Q: How does a nanobody grip a mostly helical site where oily side chains lie right beside charged ones? The target is listed as angiotensin-converting enzyme 2 from Mesangiospermae, possibly a single domain, and both chains are numbered sequentially.

Target: MGESSASYIHMVQHLIEKCLIFRMTKEECMEALSKHANIKPVITSTVWNELEKENKEFFEAYAQSQSKEDRMSEEETNQMIQKMISTNSSKSQND

Starting nanobody: DVQLQASGGGSVQAGGSLRLSCVASQNISSLVWVGWYRQVPGSQRERVALIALGATLLAGSVEGRFTISRDNAKNSIYLQMNNLKPEDSAVYYCRADNRPSYWGQGTQVTVSS

Folding the sequences together gives this model.
Amino acid sequence: MGESSASYIHMVQHLIEKCLIFRMTKEECMEALSKHANIKPVITSTVWNELEKENKEFFEAYAQSQSKEDRMSEEETNQMIQKMISTNSSKSQND
Amino acid sequence: DVQLQASGGGSVQAGGSLRLSCVASQNISSLVWVGWYRQVPGSQRERVALIALGATLLAGSVEGRFTISRDNAKNSIYLQMNNLKPEDSAVYYCRADNRPSYWGQGTQVTVSS
Repeated sequence: MGESSASYIHMVQHLIEKCLIFRMTKEECMEALSKHANIKPVITSTVWNELEKENKEFFEAYAQSQSKEDRMSEEETNQMIQKMISTNSSKSQND
Repeated sequence: DVQLQASGGGSVQAGGSLRLSCVASQNISSLVWVGWYRQVPGSQRERVALIALGATLLAGSVEGRFTISRDNAKNSIYLQMNNLKPEDSAVYYCRADNRPSYWGQGTQVTVSS
């Protein structure tokens, strides 16, 4: 994948949106993207905050539905993060 | 309380296509995790597809054949099912996974060989 500032930000946004499917908190997302995609947490935090501003209704509901029964186990989260990273590369299965 | 109405099921031969629709009673932009599940008699419901904000997740068994989408203007969520196989036969349910969770009534999909 080629990089420009806008392209990089869109990639980070897409990865954050995948984290939302897995019911991750902002902090969990920052940690996962740092560990598995080598994205600085401050970048993830900045993009997350902009998504919140643009999607207030969604994120308010998201915070309310963070009821603890539906959170994935640590092992499930790690497996899904690995799958998320590999599918983010549009042609490669190695990311 | 959210009401979900699923439709679009039916009978089709293997290799065919169907499009399931789910209409919500409220603005779907306030629904967080929405998606489709399916159930064969005697089994638990299995997750087929989810959509949240701008991202989707598909079960491995349907990846490349099914697509989930949403249309906020029509308060609708769709499951496009292509290259259907007999093992895709099931009752399909749409679900909004907010707090509380909401389920639609099921729509039967039958794929004959």

A: It has to cover leucine, isoleucine and aromatic rings while leaving glutamate, lysine and arginine with partners or water. Every structure here is modeled, so every effect on binding is a prediction.

Q: Is A52Y with A55Q, in the binder's CDR2, bad news for binding?

A: Yes, predicted binding suffers greatly. Both alanines rest against target Ile21, with Ala55 also meeting Glu17 and Lys18. The mutant has no reliable pose, so one or both larger side chains may not fit.

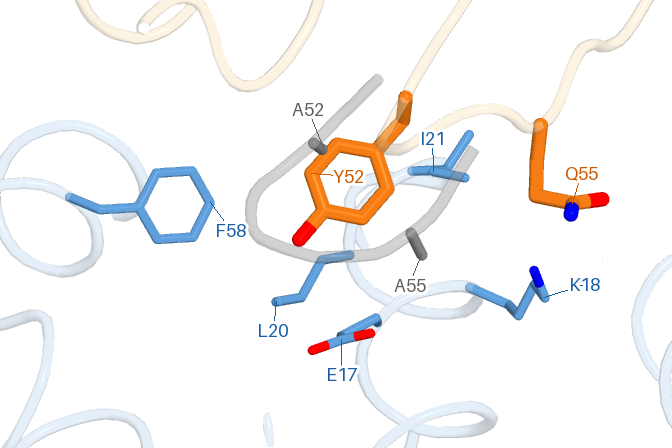
A52Y and A55Q near target Glu17, Lys18 and Ile21, with old side chains gray, new ones orange and target residues blue. Only one of the repeated predictions is pictured each time, with dashes for its possible hydrogen bonds; the text follows the consensus of the predictions, so the two can differ.

Q: Is L53W likely to make the binder stickier?

A: No, likely far less sticky. Binder Leu53 nestles among target Leu20, Asn55, Phe58 and Phe59. Tryptophan leaves the docking uncertain, probably because its rigid rings are too big for this oily spot.

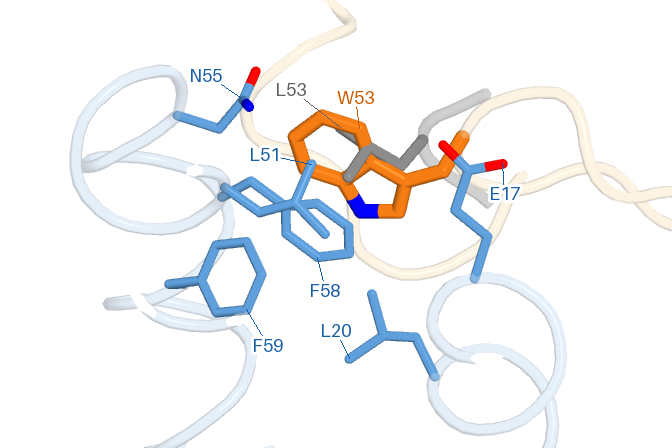
L53W near target Leu20, Asn55, Phe58 and Phe59.

Q: Is L53Y with G54D deleterious?

A: Yes, it is predicted to be, and no dependable pose emerges. Tyrosine may crowd the leucine's niche, or aspartate may repel target Glu17, which binder Gly54 only grazes.

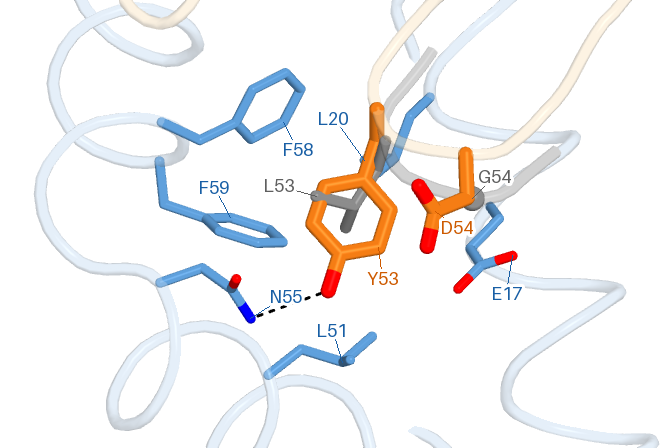
L53Y and G54D near target Glu17, Leu20 and Phe58.

Q: Does W33Q in CDR1, with L57W in CDR2, spell trouble?

A: No, the prediction is about neutral. Binder Trp33 hydrogen-bonds to the backbone of target Leu20 and Ile21 and lies against Ile21, Arg23, Tyr62 and Ser65. Glutamine keeps just the Ile21 bond. Binder Trp57 adds target Phe22 to the leucine's Ile21 contact, so losses and gains may cancel. Neither change is kept.

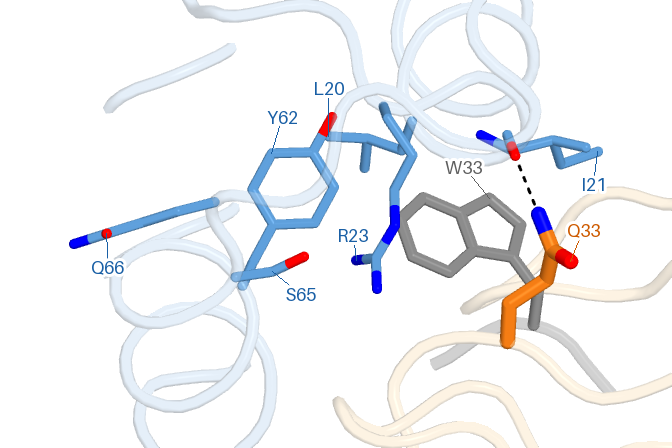
W33Q near target Leu20, Ile21, Arg23 and Tyr62.

Q: Would L50W give a tighter hold?

A: No, likely a weaker one. Leucine and tryptophan at this CDR2 position both merely brush target Ile21, so the contacts don't explain the drop.

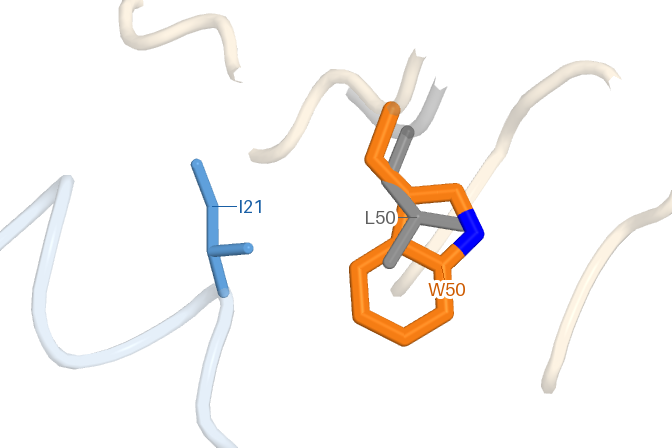
L50W near target Ile21.

Q: Is A55L alone harmful?

A: Yes, severely so in the prediction, with no trustworthy pose. The alanine's methyl group sits against target Glu17, Lys18 and Ile21, apparently in a space that suits little more.

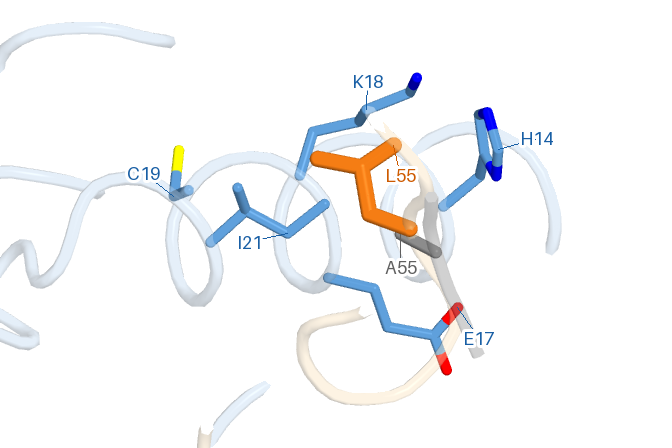
A55L laid onto the earlier design's pose, near target Glu17, Lys18 and Ile21.

Q: Is S30A with L53N bad news?

A: Yes, modeled binding falls sharply and the pose becomes uncertain. Binder Ser30, in CDR1, leans on target Glu57. Losing its hydroxyl may matter, as may putting a polar amide where Leu53 meets the target's phenylalanines.

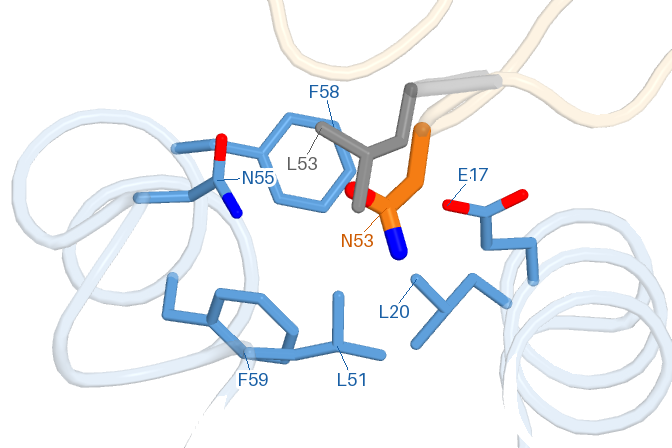
L53N laid onto the earlier design's pose, near target Leu20, Phe58 and Phe59.

Q: Should D97M with R99H, in CDR3, make it stickier?

A: No, likely much less sticky. Binder Asp97 forms a salt bridge with target Arg23, and binder Arg99 with target Asp70. The mutant gives up both charges and docks unconvincingly, though the pairing hides which loss matters.

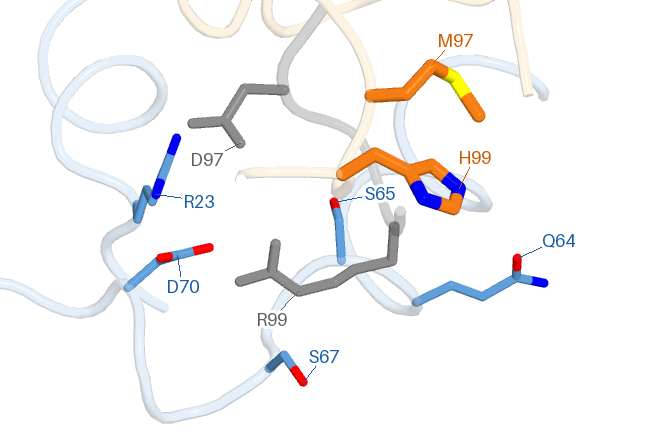
D97M and R99H laid onto the earlier design's pose, near target Arg23 and Asp70.

Q: Is A52V with L53G deleterious?

A: Yes, strongly, by prediction, and no clear pose remains. Valine adds bulk beside target Ile21, while glycine strips away the side chain that meets Leu20, Phe58 and Phe59. The empty niche is a plausible cause, but it isn't isolated.

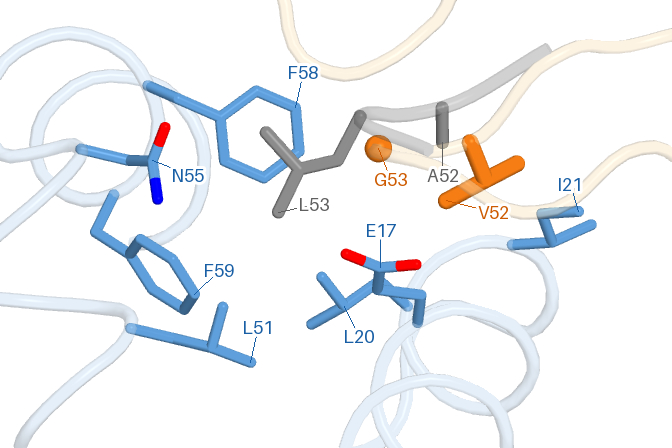
A52V and L53G laid onto the earlier design's pose, near target Leu20, Ile21 and Phe58.

Q: Does N98R hurt?

A: Yes, computed binding suffers. Binder Asn98 hardly reaches target Ser65, whereas arginine settles against it. That added contact doesn't account for the decline.

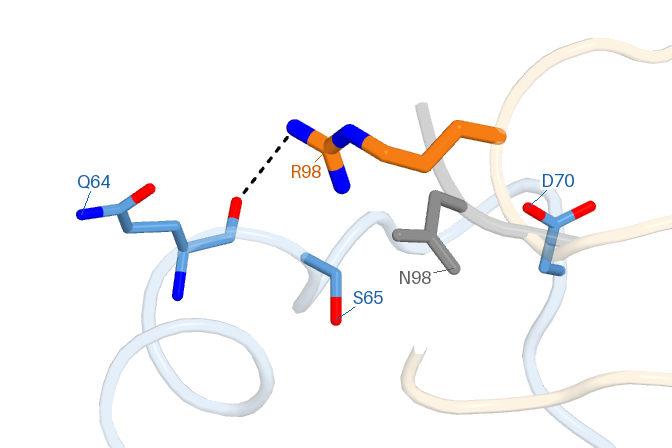
N98R near target Gln64, Ser65 and Asp70, with the old binder laid onto the new pose.

Q: Is G54S with R99Y likely to strengthen the grip?

A: Yes, likely stronger, and this mutant replaces the start as the best design so far. Binder Ser54 hydrogen-bonds to target Glu17, which glycine only skimmed. Binder Tyr99 trades the Asp70 salt bridge for contact with target Ser65. Together they appear to outweigh a new like-charge approach between binder Arg95 and target Arg23.

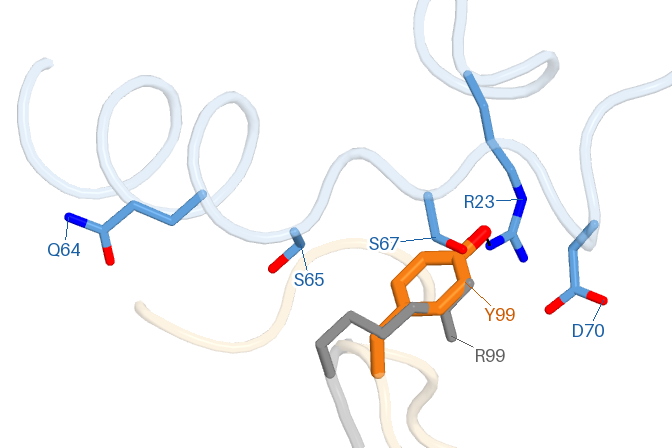
R99Y near target Arg23, Ser65 and Asp70.

Q: Is S54L with N98G detrimental?

A: Yes, the predicted loss is large. Leucine cannot make the serine's hydrogen bond to target Glu17, a likely cost. Glycine stays as marginal to target Ser65 as asparagine, though it could loosen CDR3.

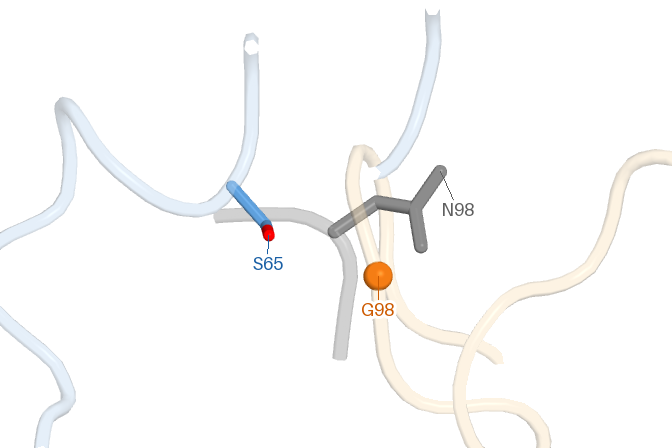
N98G near target Ser65.

Q: Is A52V with D97E bad news?

A: No, good news: predicted binding rises, and both changes carry forward. Binder Val52 extends the alanine's Ile21 contact to target Leu20 and Phe58, apparently filling oily space. Glu97 keeps the salt bridge to target Arg23, and binder Arg95 no longer sits close to that arginine. Binder Ser54 and Tyr99 gain backbone hydrogen bonds to target Glu17 and Ser65. Either change could be responsible.

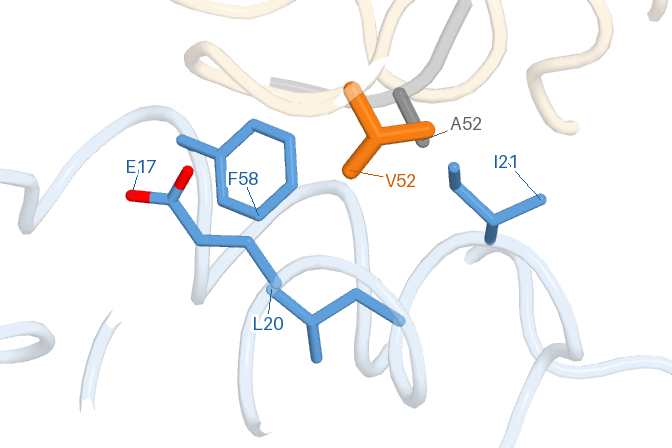
A52V near target Leu20, Ile21 and Phe58.

Q: Would L57D make it stickier?

A: No, likely about unchanged, so leucine stays. Aspartate still touches target Ile21, although binder Ala55 loses its contact there. Tolerance of a charge suggests that position 57 is partly exposed to water.

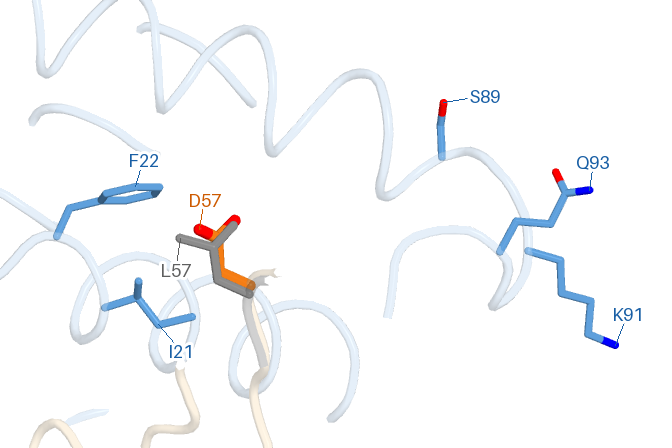
L57D near target Ile21 and Phe22.

Q: Is W33H deleterious?

A: No, it is predicted to be advantageous and joins the best design so far. Histidine keeps the hydrogen bonding to the backbone of target Leu20 and Ile21 and still lies against Ile21, Arg23 and Tyr62. Both it and binder Tyr99 give up a link to target Ser65. The contacts show no gain, so a better fit for the smaller ring is only an inference.

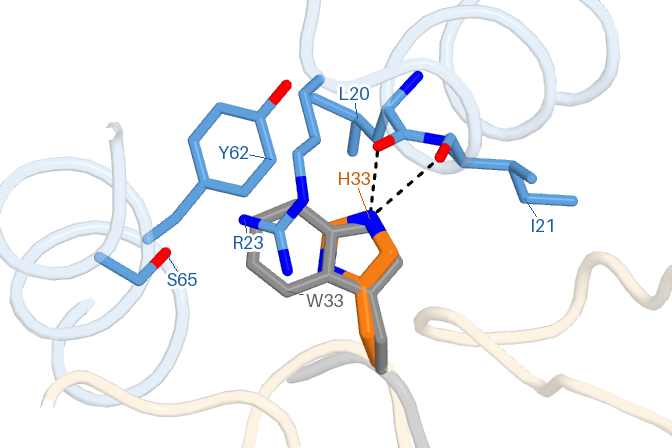
W33H near target Leu20, Ile21, Arg23 and Tyr62.

Q: Does L31F with V34L, in CDR1, spell trouble?

A: Yes, expected binding weakens. Before and after, binder position 31 just grazes target Phe58, and 34 makes no lasting contact. Binder His33 loses touch with target Tyr62, so the bulkier neighbors may shift the loop.

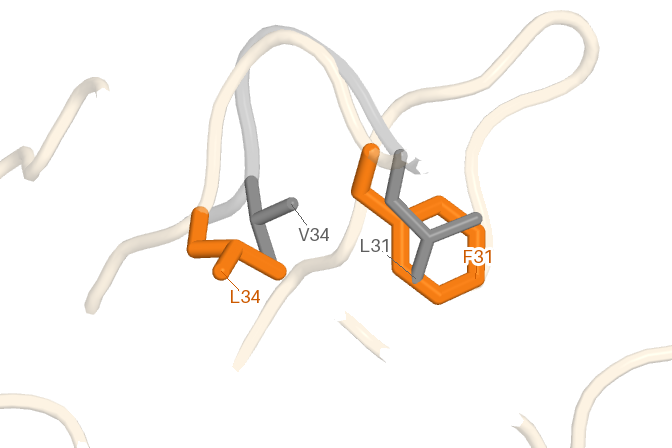
L31F and V34L, with no target residue close enough to be drawn.

Q: Is S30G with A55L likely to improve the hold?

A: No, it is likely far weaker. Binder position 30 is now peripheral, and glycine loses a faint touch on target Phe58. Leu55 still meets target Glu17, Lys18 and Ile21 but lacks the backbone hydrogen bond that Ala55 now makes to Glu17. That fits the earlier hint of limited room, though glycine may contribute.

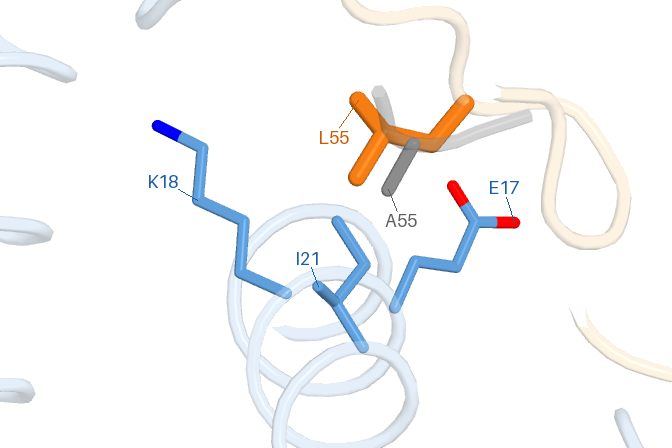
A55L near target Glu17, Lys18 and Ile21.

Q: Is H33W with S54G harmful?

A: Yes, restoring these starting residues brings a steep predicted loss. Tryptophan regains target Ser65, but binder positions 54 and 55 both lose their hydrogen bonds to target Glu17. That loss probably matters, and tryptophan already compares poorly with histidine on its own.

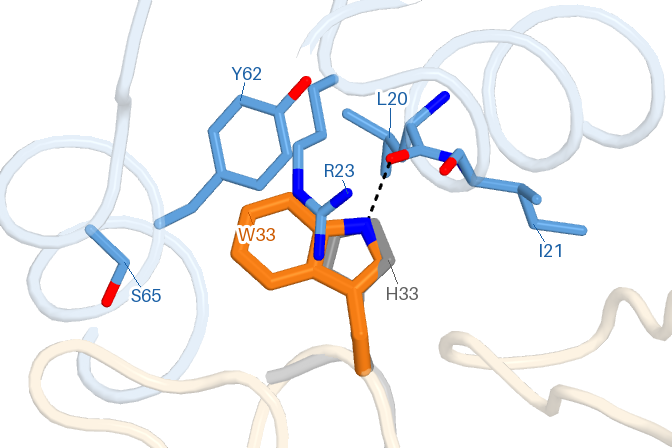
H33W near target Leu20, Ile21, Tyr62 and Ser65.

Q: Is Y99F bad news?

A: No, the prediction is neutral, and tyrosine stays. Either ring only brushes target Gln64 and Ser65, so the hydroxyl seems dispensable.

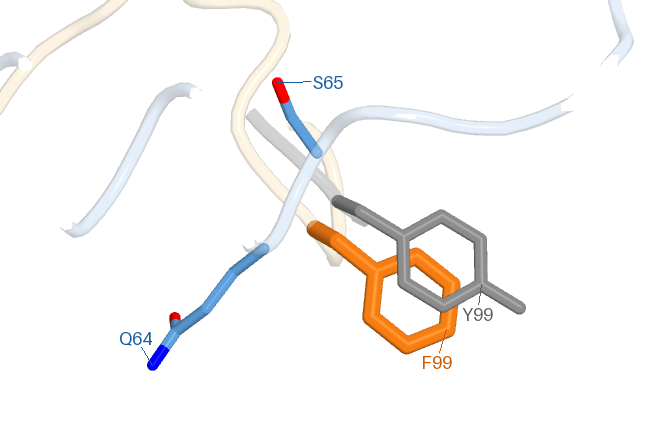
Y99F near target Gln64 and Ser65.

Q: Which design comes out best overall?

A: The one carrying W33H, A52V, G54S, D97E and R99Y. It is predicted to bind far better than the start, with a confidently modeled interface.

Final design: DVQLQASGGGSVQAGGSLRLSCVASQNISSLVHVGWYRQVPGSQRERVALIVLSATLLAGSVEGRFTISRDNAKNSIYLQMNNLKPEDSAVYYCRAENYPSYWGQGTQVTVSS

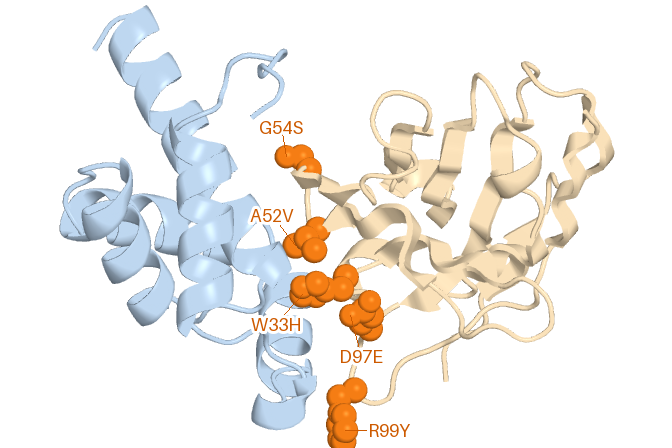
The final complex, with the target pale blue, the binder pale orange and side chains that differ from the start as orange spheres.

Q: What does this target want from a binder?

A: The predictions favor moderately sized hydrophobic side chains over the target's Leu20, Ile21 and Phe58 patch, supplied by binder Val52 and Leu53, with Val32 against Phe58, Ala61 and Tyr62. At 33 they favor a compact ring that can hydrogen-bond to the target backbone.

Around that core, they favor a small hydrogen-bond donor at 54 and alanine at 55 facing target Glu17, plus an acid at 97 for target Arg23. Binder Ser29 and Thr56 add hydrogen bonds to target Glu57 and Lys18. Positions 57 and 99 look more forgiving.

They disfavor tryptophan at 50, arginine at 98 and anything bulky at 55. Every mutant that replaces Leu53, whether with a larger, polar or minimal residue, is predicted to bind worse.